Interviewer: The target is the FlgN protein from Planctomycetota: MPEFITELWLEKHAILTDIYELTQHQYTYVENNQIDGVLDILAQKQRLLARLQQVDSRLTRSGDQKGGSAEDTRNIASGLPEVVKACRELLEKIVQVEQECHARLEKRRDAIAAELGQLHEVSRARAAYMGGNAIPGGELDLTL

The starting nanobody is: EVQLVESGGGLVQAGGSLRLSCVASGILISRSRLAWYRQPPGNERDWVATIHSSTTVYADSVKGRFTVSRDNAKNTLYLQMNSLEPEDTATYYCWDGRNKIWGQGTLVTVSS

Predicted structure:
């Protein structure tokens, strides 16, 4: 029978690994402006985050039942400290990539808004130059 | 139905090497979190190593001596054990954490 707390930490590590791999794919979709791909990734990550929350709840309960003594901390020698460290490092990497994804999406949104504002100004100027009447197609020609 | 079958155990001299196999059915090794555990005589099962995706994690007592690998075509998990010591004597088990399934185990005896 596997040690309960060791299995929970290994499960957490596996979930974080899957989230990290999805987050790297998310970054690629953001770079390529493939919004449908980003939304699909986010849906998958939501399911993994729910599983992670369940594992974290169980870890908290197991720590309360087992923990409270320095002997328990010193007896975690069979690779468990390495798994805990790996989980922390994965979480840091996930957050870093997430922050970059958010920054690039904001930058893209701002660039689109600026382009639409420029298109609107050119359309107004063209209409004023040509006597105020909108001409289908003509205004589009000005924006490119 | 999920099944795990270990093999490759036996008697080996200290300093020697041995490779264990765990053949899986009912699951795909490539998509599973699998682990090796061992149970020394008269003791509880101890975690040895875990593989998930392309990531492996090892217990400190075996790190640098043991290596986990997969052959996806044969749906088989391997444990390569090098520089064996008498303390490595145990029954070695393959474990599927998702389905909570153990293999039957394979005995490894390391003589001095």

Designer: Every structure and every effect on binding discussed here is computed, not measured.

Interviewer: With residues numbered sequentially along each chain, what does R33K do in the binder's CDR1?

Designer: Predicted affinity falls sharply. Arginine forms a salt bridge with target E7 and rests against L10 and E11. Lysine keeps the charge but yields no reliable pose, so charge alone seems insufficient.

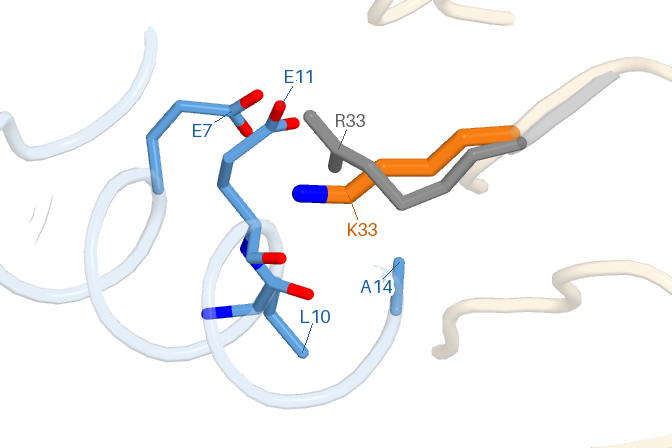
R33K is overlaid on the earlier pose, with the old side chain gray, the new one orange, and target E7, L10, E11 and A14 blue. In every panel, a dashed line is a polar contact in that particular model; the text counts only contacts that most of the models share.

Interviewer: And S53P, in CDR2?

Designer: It ranks far worse than the incumbent, still the starting design. Serine hydrogen-bonds to target E21. Proline removes that hydroxyl and restricts the backbone, and the binder's placement becomes uncertain.

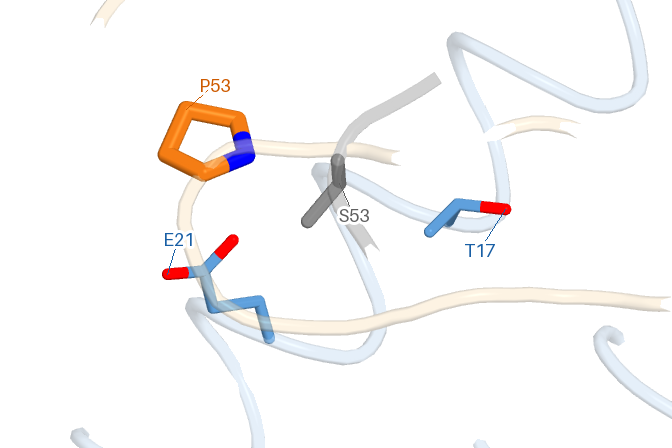
S53P is shown with target T17 and E21.

Interviewer: What about S53L?

Designer: Predicted binding is much weaker, with no dependable pose. Leucine's hydrocarbon side chain cannot replace the hydrogen bond to target E21.

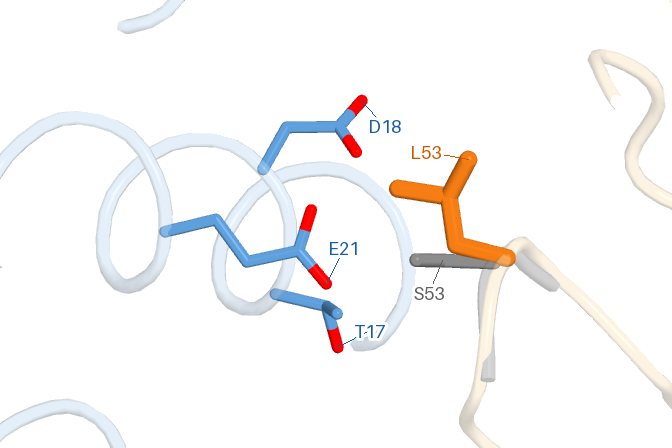
S53L is overlaid on the earlier pose beside target T17, D18 and E21.

Interviewer: And S53N?

Designer: That is also expected to hurt badly. Asparagine could in principle donate a hydrogen bond to target E21, yet no convincing complex emerges. Serine's small size may matter alongside its polarity.

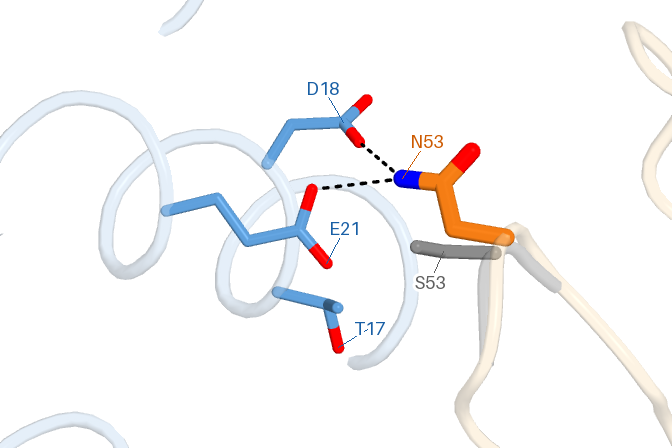
S53N appears with target T17, D18 and E21.

Interviewer: How does K100H, in CDR3, fare?

Designer: It is predicted to impair binding severely. Lysine only grazes target E7, so its contacts don't explain why the histidine candidate cannot be placed reliably.

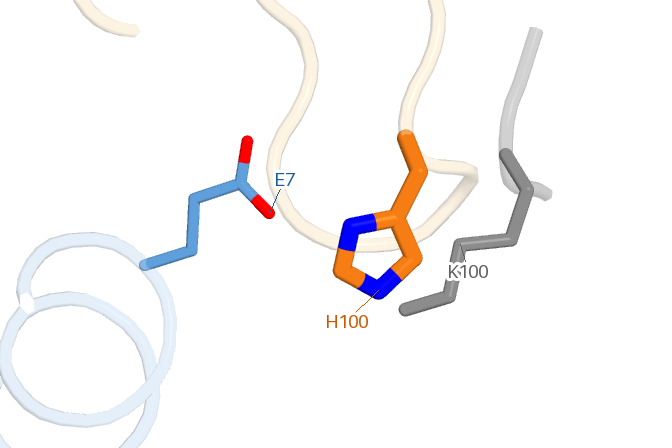
K100H is shown with target E7.

Interviewer: What happens with R33F?

Designer: Predicted affinity falls steeply, and the pose is uncertain. Phenylalanine gives up the salt bridge to target E7, and its rigid ring may fit poorly beside L10 and E11.

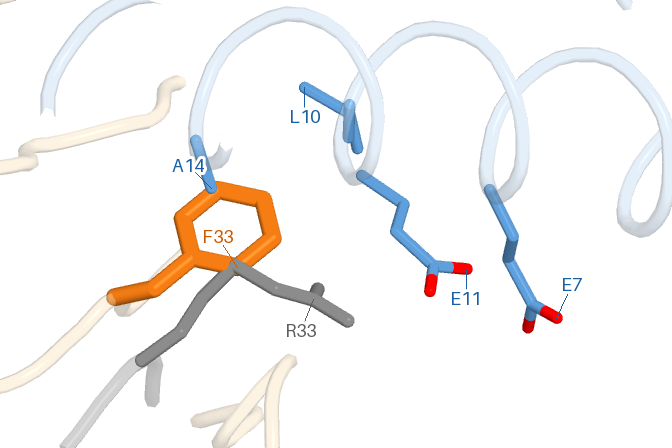
R33F appears with target E7, L10, E11 and A14.

Interviewer: And V57E, in CDR2?

Designer: This candidate ranks far worse. Valine sits against target H13 and V83, whereas glutamate gives no trustworthy pose. Burying a charge in that partly nonpolar spot is probably costly.

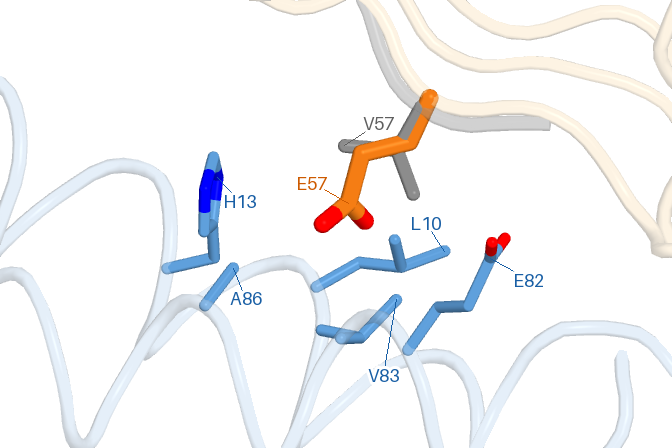
V57E is overlaid on the earlier pose with target L10, H13, E82, V83 and A86.

Interviewer: What does T50V do in the same loop?

Designer: Predicted binding is weaker. Threonine touches target L10, and valine, though similar in shape, leaves the pose unsettled. The hydroxyl may matter, but the contacts don't show how.

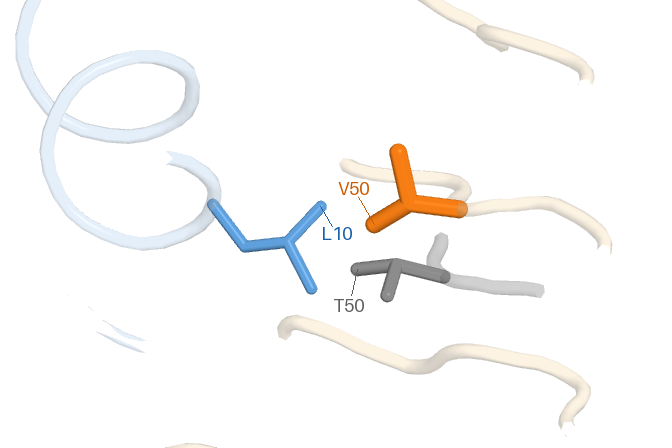
T50V is shown with target L10.

Interviewer: How about T55S, also in CDR2?

Designer: It is expected to help, and this candidate becomes the incumbent. Threonine leans on target H13, while serine lies against T17. Shedding a methyl group may let the loop settle more comfortably along the helix.

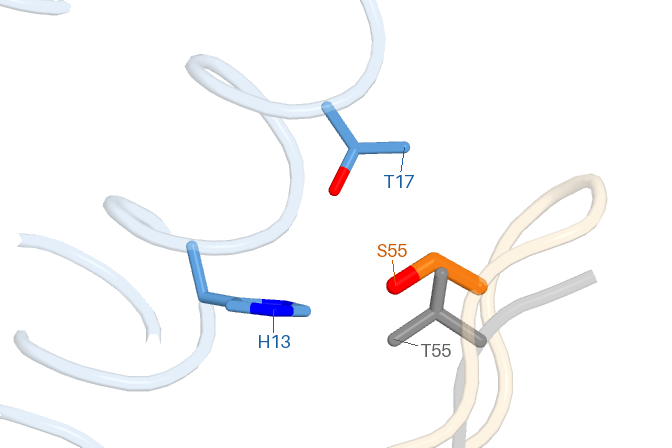
T55S appears with target H13 and T17.

Interviewer: And next door, S54K?

Designer: It ranks far worse than the new incumbent. Binder S54 hydrogen-bonds to target E21, and lysine produces no credible pose despite its complementary charge. A short hydroxyl side chain seems to suit this position better than a long, flexible one.

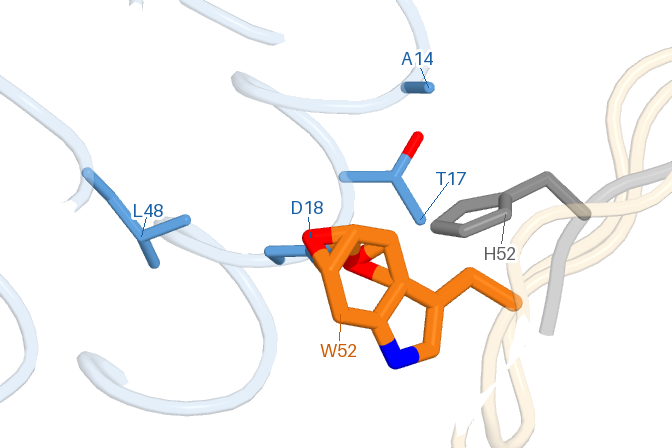
H52W is shown with target A14, T17, D18 and L48.

Interviewer: Taking that same incumbent, how does H52W, in CDR2, compare with S54K?

Designer: Predicted binding is far weaker with H52W too, which precedes S54K in the series. Histidine lies along target A14, T17 and D18 and hydrogen-bonds to D18. Tryptophan leaves the placement doubtful, perhaps because it is too bulky. Neither mutation is kept.

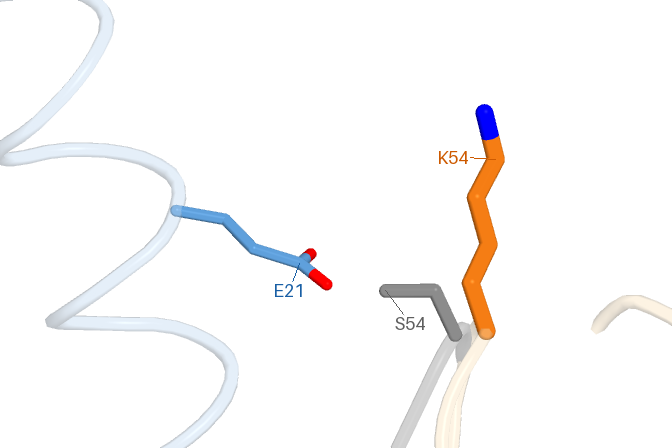
S54K is overlaid on the earlier pose beside target E21.

Interviewer: What does R33I do?

Designer: Predicted affinity rises, so it joins T55S in the incumbent. Arginine's salt bridge to target E7 and contact with L10 give way to isoleucine's contacts with E11 and A14. In the binder's framework, Y37 trades target P2 for T6 and L10, and W47 trades target G79 for L80. Binder S55 loses touch with target T17. Given how lysine and phenylalanine fare, a compact, branched shape may be what permits this repacking.

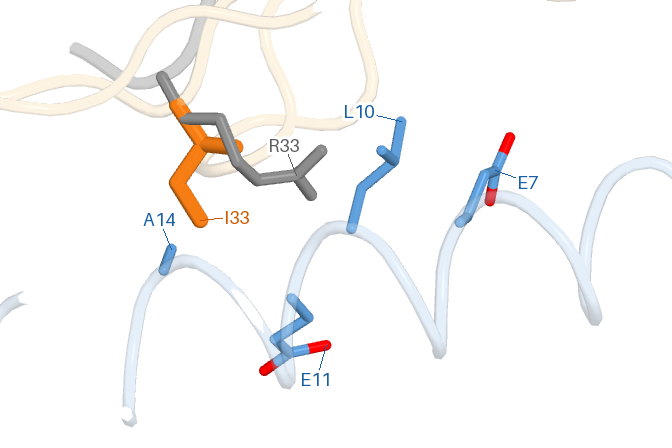
R33I appears with target E7, L10, E11 and A14.

Interviewer: And A59R, in CDR2?

Designer: It is predicted to improve binding and is carried forward. Alanine scarcely reaches target E82, while arginine lies against it and hydrogen-bonds to the backbone of G79, in a target loop. That longer reach plausibly explains the gain. Elsewhere, binder S55 regains target T17 and binder W102 meets target E3, though binder K100 loses a salt bridge with target E11.

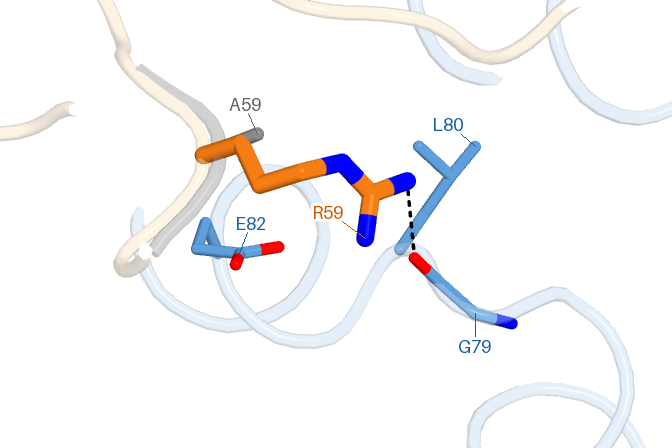
A59R is shown with target G79, L80 and E82.

Interviewer: What comes of S53Y?

Designer: A large fall in predicted affinity. Tyrosine merely brushes target D18 and E21, losing serine's hydrogen bond to E21. Also gone are binder R45's salt bridge to target E3, binder H52's packing against target D18, and binder R59's bond to target G79. Like the other replacements here, it suggests that this position needs a small hydrogen-bond donor.

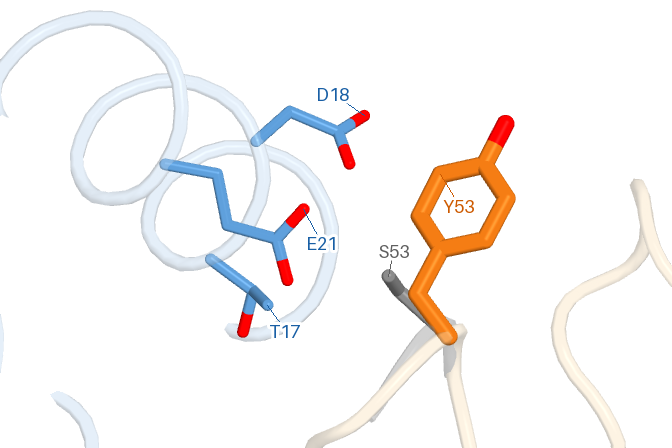
S53Y appears with target T17, D18 and E21.

Interviewer: And S55L?

Designer: It is expected to hurt greatly. In the incumbent, serine hydrogen-bonds to target H13 and touches T17, whereas leucine makes only glancing contact with H13 and A86. The binder shifts, and its R45, W47 and S54 lose their links to target E3, L80 and E21, respectively. With serine ahead of both threonine and leucine, small and polar seems best here.

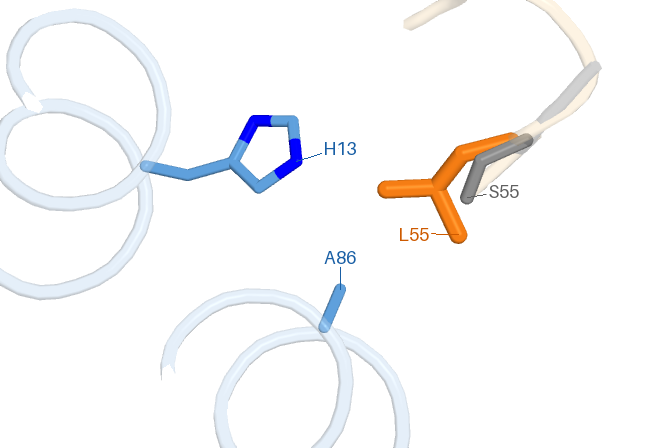
S55L is shown with target H13 and A86, with the old binder overlaid on the new pose.

Interviewer: Which design is best overall?

Designer: The one combining R33I, T55S and A59R, which ranks far better than the start and has a confidently predicted interface: EVQLVESGGGLVQAGGSLRLSCVASGILISRSILAWYRQPPGNERDWVATIHSSSTVYRDSVKGRFTVSRDNAKNTLYLQMNSLEPEDTATYYCWDGRNKIWGQGTLVTVSS

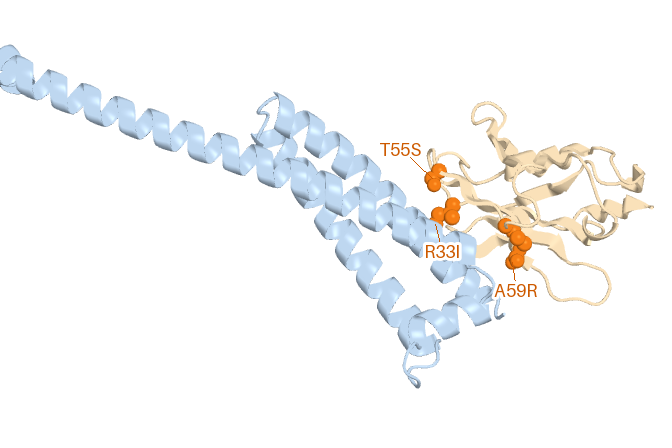
The whole final complex shows the target in pale blue and the binder in pale orange, with the R33I, T55S and A59R side chains as orange spheres.

Interviewer: So what does this target want from a binder?

Designer: The predictions favor a closely fitted, polar CDR2. Binder H52 hydrogen-bonds to target D18, binder S53 and S54 to target E21, and binder S55 to target H13. Further along, binder R59 reaches the backbone of target G79.

Beside that, they favor compact side chains for packing: binder I33 against target A14, T50 against target L10, and V57 against target H13 and V83. The binder's aromatic Y37, W47 and W95 surround target L10, and its R45 pairs with target E3, although no mutation tests those positions.

They disfavor bulk at binder positions 52 to 55, proline at 53, a negative charge at 57, valine at 50, lysine or phenylalanine at 33, and histidine at 100. Although this target surface is rich in acidic residues, shape and well-placed hydrogen bonds appear to count for more than positive charge alone.